# Nanobody variants against a MADS-box protein

The target is a MADS-box domain-containing protein from Magnoliopsida.

Target sequence: MGRGRIEIKRIENTTSRQVTFCKRRNGLLKKAYELSVLCDAEVALIVFSSRGRLYEYSNNSSTRLRSCR

Starting nanobody, numbered sequentially rather than by an antibody scheme: DVQLVESGGGLVQPGGSLRLSCAASGRTSSLHAMGWFRQAPGKEREFIGAIELSGGSTYYAVSEKGRFTISRDNSKNTLYLQMNSLRPEDTAVYYCAATVFRGDVDDEEIYLYWGQGTLVTVSS

Here is the predicted structure of the unmutated complex.
Amino acid sequence: MGRGRIEIKRIENTTSRQVTFCKRRNGLLKKAYELSVLCDAEVALIVFSSRGRLYEYSNNSSTRLRSCR
Amino acid sequence: DVQLVESGGGLVQPGGSLRLSCAASGRTSSLHAMGWFRQAPGKEREFIGAIELSGGSTYYAVSEKGRFTISRDNSKNTLYLQMNSLRPEDTAVYYCAATVFRGDVDDEEIYLYWGQGTLVTVSS
Repeated sequence: MGRGRIEIKRIENTTSRQVTFCKRRNGLLKKAYELSVLCDAEVALIVFSSRGRLYEYSNNSSTRLRSCR
Repeated sequence: DVQLVESGGGLVQPGGSLRLSCAASGRTSSLHAMGWFRQAPGKEREFIGAIELSGGSTYYAVSEKGRFTISRDNSKNTLYLQMNSLRPEDTAVYYCAATVFRGDVDDEEIYLYWGQGTLVTVSS
């Protein structure tokens, strides 16, 4: 039987939201890299912040977004 | 799978110049950016500058403004840091680092590969 999980709910404090976004984004990028390397998986991960900033990892350069920065 | 080796550190007099090199080997084709960081004794590691390997865009910390230049060779396997007008407060271990991630290049947390560091001492 599954027990209660941490509730997934919008963080309302903007400073806490930004801190959490940065931490989880970096963790997600690293996990995508690990999956690619450890398991020989083809991975593409794209994250846009709420302000539209792009963060990306891909192990196949033909699948990367072209940056307009 | 990516190895970074810094070289070119040493003792230099105030006002002098020094060029650091970072040789990258291994799976370098996956790298998105390379950068330089430094850590003075008892201080936190600080960002100096970085270069995106596609397109060659460079980024510099405001504190080094105008004294340091990042460049790389045409093979894209060696990163350079040219340091001019050196001061005693530039004394630090200088690190080369590389990332496979597109993101904020001044965020040291995205850098997966790090060299062992090369010591730069600025003293008369």

Every structure and binding outcome here comes from prediction, not measurement.

## 1. Val100→Ala

Val100, in the binder's CDR3 loop, rests against target Tyr33 and Tyr57. Is Val100→Ala deleterious to predicted binding?

Yes, it is deleterious, and the starting design remains the parent sequence. The variant has no reliable pose, but alanine is probably too short to fill the space beside the tyrosine rings.

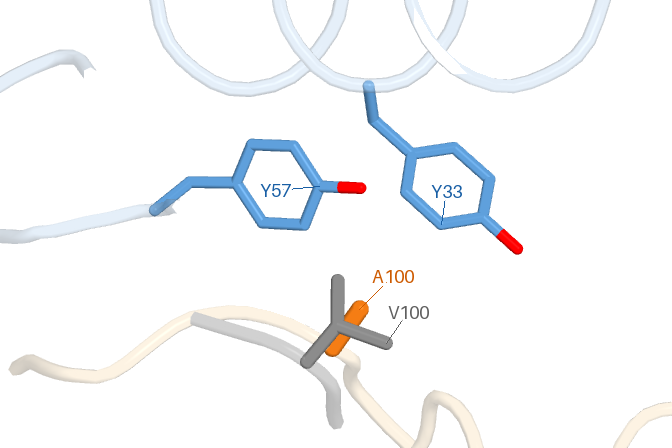
Val100→Ala, with the old side chain in gray, the new one in orange, and target Tyr33 and Tyr57 in blue. Only one of the repeated predictions is pictured each time, with dashes for its possible hydrogen bonds; the text goes by what most predictions agree on, which may be fewer bonds.

## 2. Phe101→Asp + Arg102→Leu

In CDR3, Phe101 contacts target Leu29, Lys30, Tyr33 and Tyr57. Its neighbor Arg102 lies against target Leu54 and Glu56, forming a salt bridge and a backbone hydrogen bond with the latter. Is Phe101→Asp + Arg102→Leu better, worse or a tie?

It is predicted to be far worse, with no dependable placement. Putting a charge on a hydrophobic patch and removing a salt bridge could both hurt, and their effects cannot be separated here.

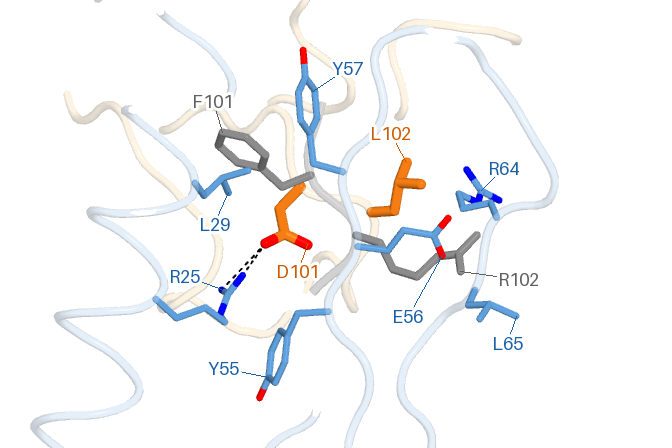
Phe101→Asp + Arg102→Leu, with target residues including Leu29, Glu56 and Tyr57.

## 3. Ser30→Ile + Arg102→Tyr

Binder Ser30, in CDR1, makes no consistent contact, while Arg102 meets the target strand at Leu54 and Glu56. Is predicted binding preserved after Ser30→Ile + Arg102→Tyr?

It is preserved and improved, and both edits enter the parent sequence. Ile30 reaches target Tyr33. Tyr102 gives up the salt bridge, keeps the strand packing and backbone hydrogen bond, and adds contact with target Arg66. Broader packing may explain the gain, though neither edit can be credited alone.

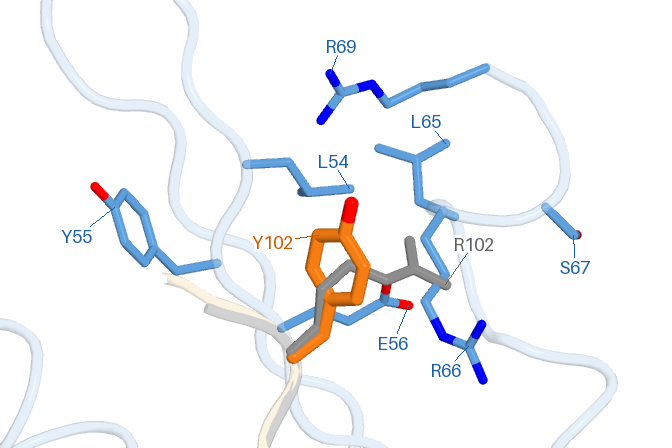
Arg102→Tyr, with target residues including Leu54, Glu56 and Arg66.

## 4. Val100→Asp

Binder Val100 offers a nonpolar surface to target Tyr33 and Tyr57. Does Val100→Asp outperform the parent sequence?

No, it is predicted to underperform by a wide margin, and its pose is uncertain. Aspartate is close to valine in size, so the likely cost is stripping water from a charge beside the aromatic rings.

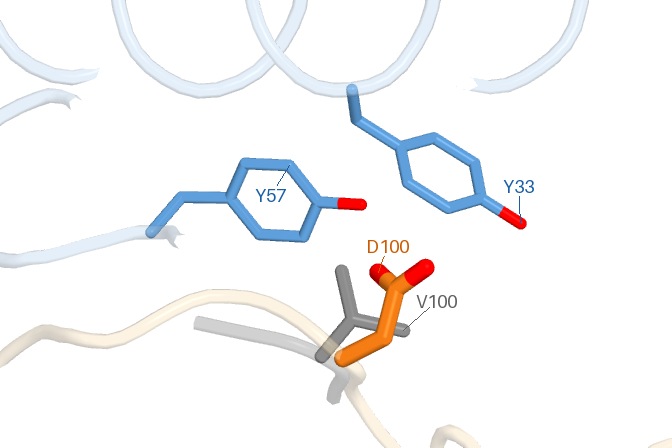
Val100→Asp laid onto the parent sequence's pose, with target Tyr33 and Tyr57.

## 5. Leu112→Gln

In the current parent sequence, CDR3 residue Leu112 touches Lys30 and Tyr33 on the target helix. What binding outcome is expected from Leu112→Gln?

Binding is likely impaired, so leucine stays. Gln112 still meets Tyr33 but loses Lys30, perhaps because a polar amide is a poorer partner for the hydrocarbon stem of lysine.

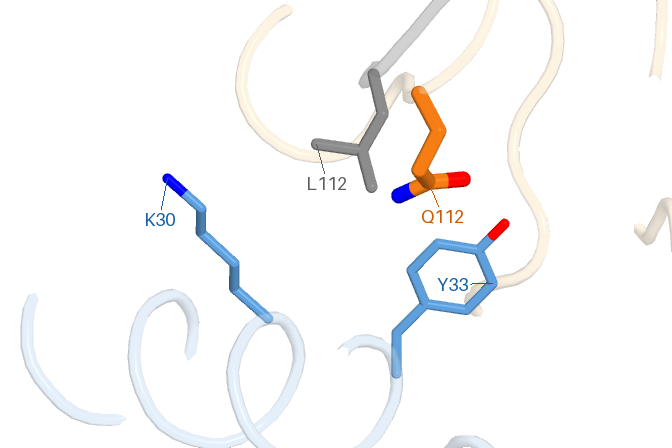
Leu112→Gln beside target Lys30 and Tyr33.

## 6. Phe101→Val

Binder Phe101 spans the target's helix residues Leu29, Lys30 and Tyr33 and its strand residue Tyr57. Is modelled binding tighter or looser after Phe101→Val?

It is much looser in the model, and no trustworthy pose emerges. Valine is also hydrophobic, which suggests that the site needs the reach or flat shape of the ring as well.

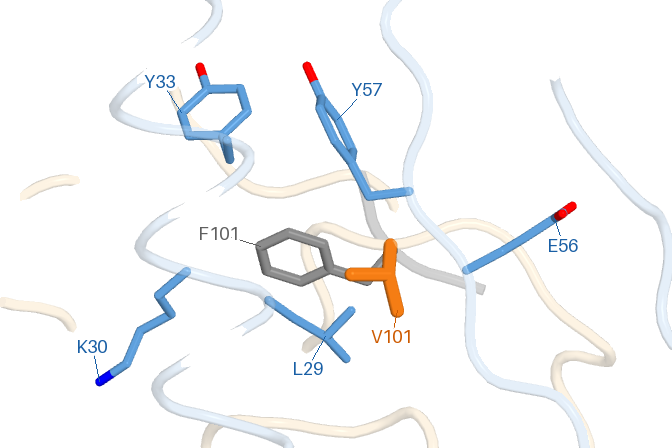
Phe101→Val among target Leu29, Lys30, Tyr33 and Tyr57.

## 7. Phe101→Tyr

Tyrosine adds a hydroxyl to the binder ring that contacts target Leu29, Lys30, Tyr33 and Tyr57. Is Phe101→Tyr deleterious to predicted binding?

Yes, severely, and the binder cannot be placed with confidence. An aromatic ring alone is evidently insufficient. The hydroxyl may crowd a snug site or end up buried without a hydrogen-bond partner.

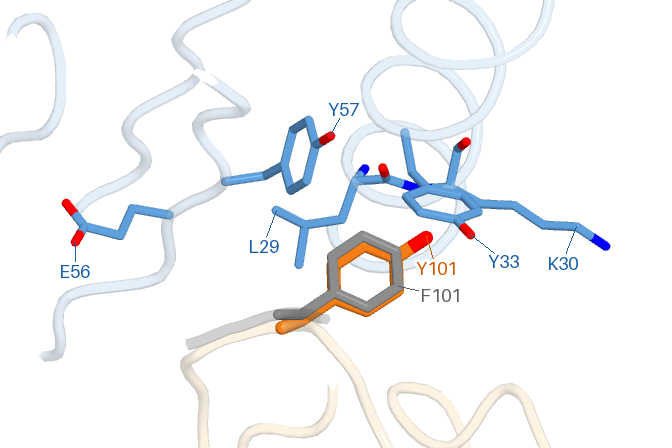
Phe101→Tyr among target Leu29, Lys30, Tyr33 and Tyr57.

## 8. Glu109→Asp

CDR3 residue Glu109 lies against target Asn26, hydrogen-bonds to it, and forms a salt bridge with target Lys30. Does Glu109→Asp come out better, worse or tied?

It comes out better in the prediction and joins the parent sequence. Asp109 keeps the hydrogen bond and salt bridge, while the packing against Asn26 gives way to a backbone hydrogen bond to Lys30. Being one methylene shorter, it may hold the loop closer to the helix with less flexibility to surrender.

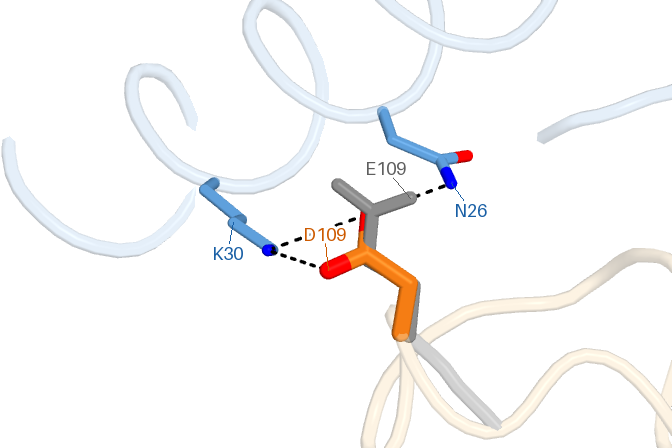
Glu109→Asp beside target Asn26 and Lys30.

## 9. Asp107→Tyr

Asp107, in CDR3, forms a salt bridge with target Arg25 and a hydrogen bond with target Asn26. Does Asp107→Tyr outperform the parent sequence?

No, its computed binding falls far short, with no convincing pose. Tyrosine removes the negative charge facing Arg25, and its bulk may also be hard to accommodate beside the helix.

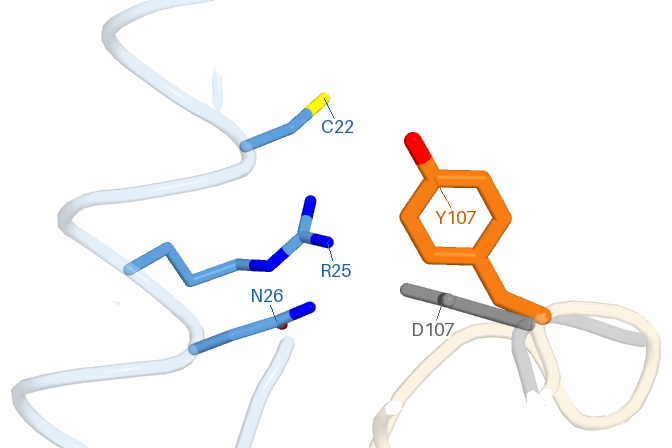
Asp107→Tyr laid onto the parent sequence's pose, with target Cys22, Arg25 and Asn26.

## 10. Phe101→Val + Leu112→Lys

Binder Phe101 and Leu112 both touch target Lys30 and Tyr33, and Phe101 also reaches Leu29 and Tyr57. How is Phe101→Val + Leu112→Lys expected to compare with the parent sequence?

Binding is likely to be greatly impaired, and the pose is unresolved. Phe101→Val causes a large loss by itself in variant 6 and could account for this one. A lysine near target Lys30 might add repulsion, but that effect is not isolated.

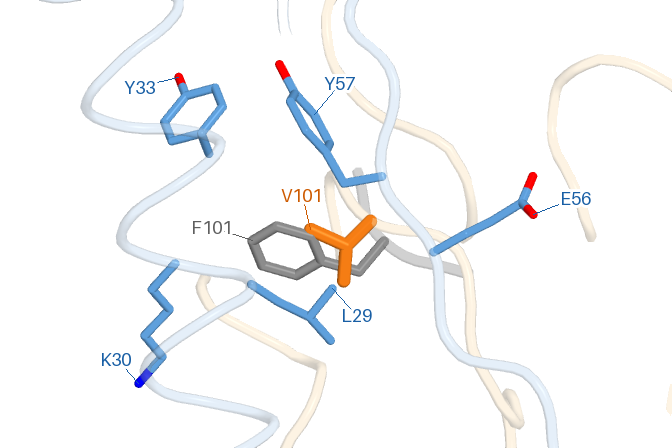
The Phe101→Val edit of this pair, with target Leu29, Lys30, Tyr33 and Tyr57.

## 11. Asp104→Glu

CDR3 residue Asp104 forms a salt bridge with target Arg53 and both touches and hydrogen-bonds to target Tyr55. Is binding tighter or looser after Asp104→Glu?

It is predicted to be looser. Glu104 keeps the Tyr55 interactions but loses Arg53, and a new salt bridge between binder Glu52 and target Arg66 does not make up the difference. The longer side chain probably carries the charge out of position.

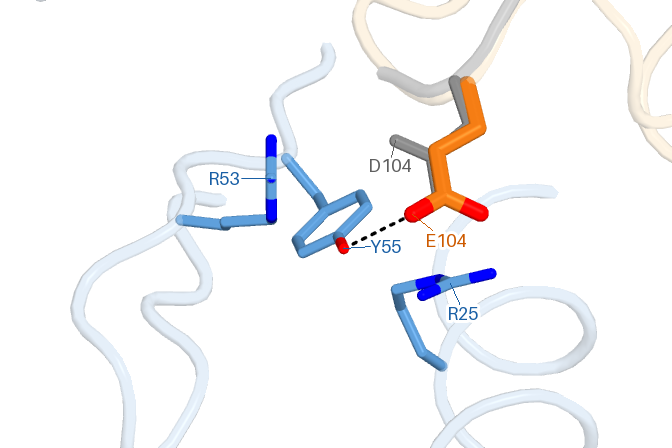
Asp104→Glu beside target Arg25, Arg53 and Tyr55.

## 12. Val100→Tyr

Binder Val100 sits against the rings of target Tyr33 and Tyr57. Is Val100→Tyr deleterious to predicted binding?

Yes, strongly, and there is no credible pose to inspect. Another ring may simply not fit. Together with the alanine and aspartate results, this points to a site suited to a compact nonpolar side chain of about valine's size.

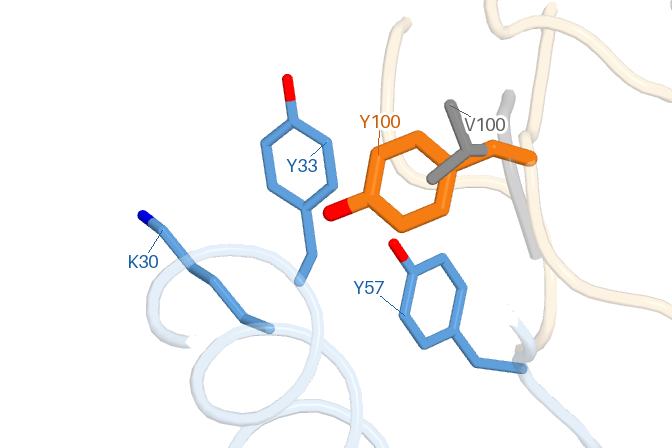
Val100→Tyr beside target Lys30, Tyr33 and Tyr57.

## 13. Val100→Leu + Asp104→Gln

Binder Val100 contacts target Tyr33 and Tyr57, while binder Asp104 engages target Arg53 and Tyr55. Is Val100→Leu + Asp104→Gln better, worse or a tie?

The prediction is far worse, with the binder's position left uncertain. Leucine is longer than valine and branches differently, and neutral glutamine cannot form a salt bridge with Arg53. Either edit or both could be responsible.

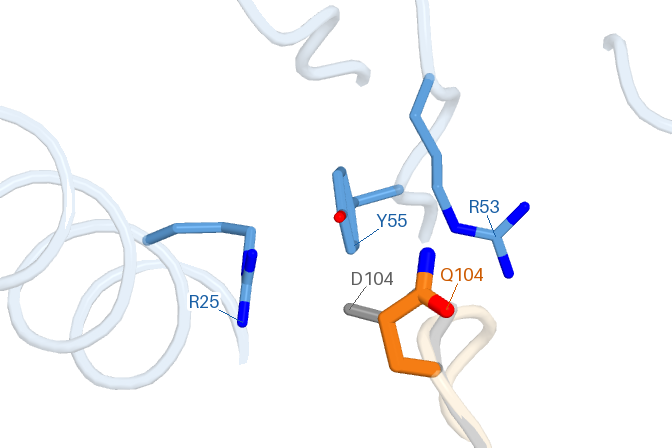
Asp104→Gln laid onto the parent sequence's pose, with target Arg25, Arg53 and Tyr55.

## 14. Asp107→Ser

Binder Asp107 pairs with target Arg25 and hydrogen-bonds to target Asn26. Is predicted binding preserved after Asp107→Ser?

No, it is sharply reduced. Ser107 holds no lasting contact, and binder Asp109 also loses its salt bridge with target Lys30. Since small serine and large tyrosine both fare badly, the carboxylate seems to be what matters, possibly steadying the neighboring loop too.

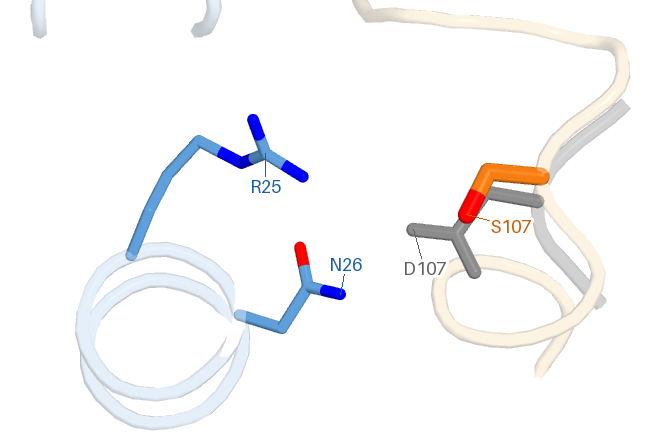
Asp107→Ser beside target Arg25 and Asn26.

## 15. Tyr102→Gly

Binder Tyr102 lies against target Leu54, Glu56 and Arg66, and its backbone hydrogen-bonds to that of Glu56. Does Tyr102→Gly outperform the parent sequence?

No, it is predicted to underperform badly. The backbone bond survives, but the packing disappears and the pose shifts. Binder Phe101 loses target Lys30, while binder Asp104 leaves target Tyr55 to rest against Arg53 and hydrogen-bond with the Leu54 backbone. Glycine's flexibility and lack of a side chain probably let the loop slip.

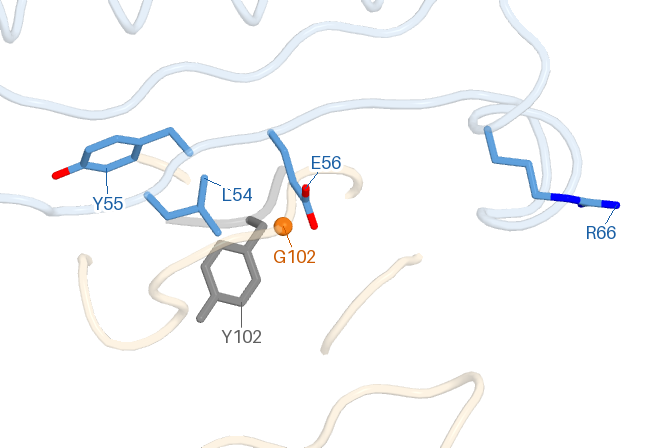
Tyr102→Gly beside target Leu54, Tyr55, Glu56 and Arg66.

## 16. Ile110→Leu

CDR3 residue Ile110 only grazes target Asn26. What binding outcome is expected from Ile110→Leu?

Binding is likely improved, and the edit is carried into the parent sequence. Leu110 settles against target Asn26 and Leu29. Moving the branch farther from the backbone appears to bring the same nonpolar bulk within reach of the helix.

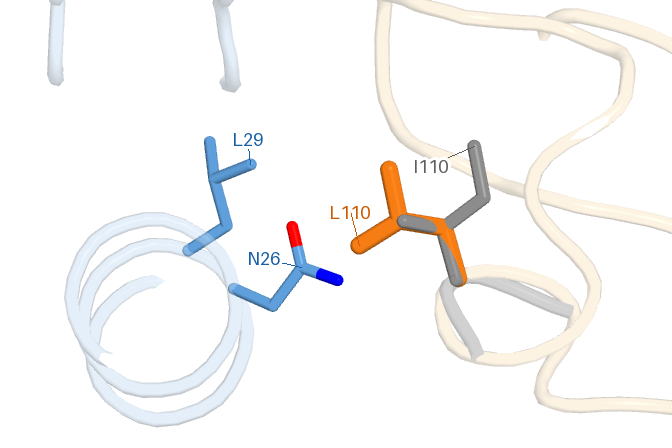
Ile110→Leu beside target Asn26 and Leu29.

## 17. Val100→Asp + Leu110→Arg

Binder Val100 meets target Tyr33 and Tyr57, and binder Leu110 meets target Asn26 and Leu29. Is binding tighter or looser after Val100→Asp + Leu110→Arg?

It is predicted to be much looser, without a well-defined pose. Both edits put charge where nonpolar side chains pack. Val100→Asp is already very costly in variant 4, so the arginine's share is unknown.

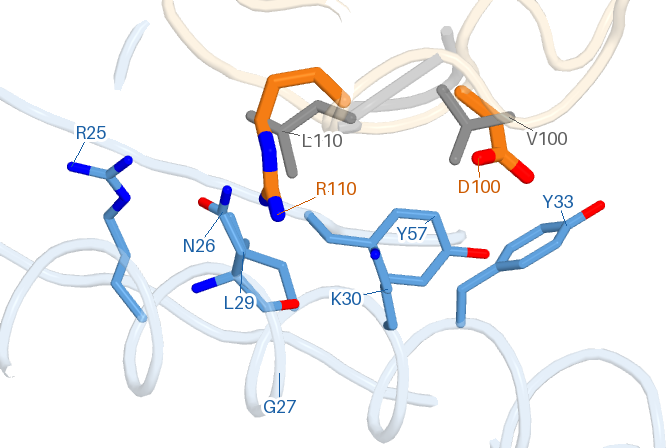
Val100→Asp + Leu110→Arg laid onto the parent sequence's pose, with target residues including Asn26, Leu29, Tyr33 and Tyr57.

## 18. Phe101→Ile + Asp104→Tyr

Binder Phe101 contacts target Leu29, Lys30, Tyr33 and Tyr57, while binder Asp104 holds target Arg53 and Tyr55. Is Phe101→Ile + Asp104→Tyr deleterious to predicted binding?

Yes, heavily, and no reliable arrangement is found. Losing the ring at 101 and the charge at 104 are both plausible causes, but neither edit is tested alone.

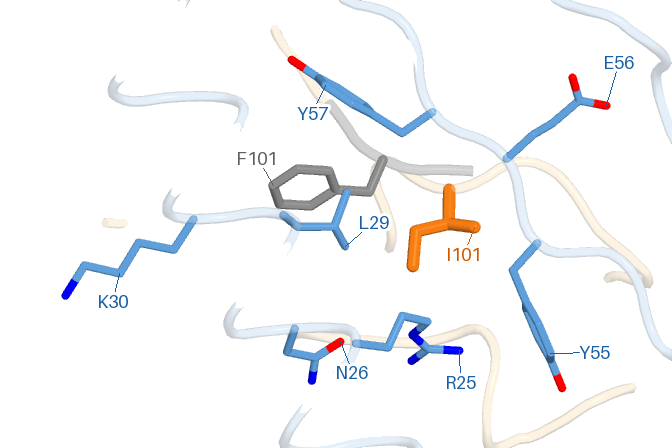
Phe101→Ile, with target residues including Leu29, Lys30 and Tyr57.

## The best design and what the target wants

The best design is variant 16, which carries Ser30→Ile + Arg102→Tyr + Glu109→Asp + Ile110→Leu. Its predicted binding is far better than that of the starting nanobody, although confidence in the modelled interface is only moderate.

Final sequence: DVQLVESGGGLVQPGGSLRLSCAASGRTSILHAMGWFRQAPGKEREFIGAIELSGGSTYYAVSEKGRFTISRDNSKNTLYLQMNSLRPEDTAVYYCAATVFYGDVDDEDLYLYWGQGTLVTVSS

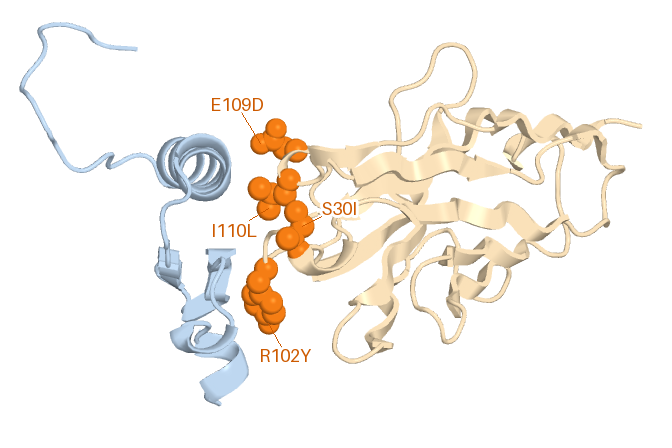
The whole final complex, with the target in pale blue, the binder in pale orange, and side chains that differ from the start as orange spheres.

The predictions favor an interface carried by CDR3, with a closely fitted nonpolar center. Compact Val100 and the unsubstituted ring of Phe101 cover target Tyr33 and Tyr57, while Leu110 joins Phe101 against target Leu29. Binder Leu112, Tyr113 and the CDR1 residue Ile30 gather around target Tyr33, with Tyr113 also hydrogen-bonding to it. Position 102 appears to need a substantial side chain alongside its backbone bond to target Glu56, and tyrosine is favored there in combination with Ile30.

Around this center, the predictions favor short acidic side chains facing the target's positive charges: Asp104 for Arg53, Asp107 for Arg25 and Asp109 for Lys30. They argue against shrinking, charging or greatly enlarging Val100, replacing Phe101 even with tyrosine, placing glycine at 102 or glutamine at 112, removing the acid at 107, and using the longer glutamate at 104 or 109.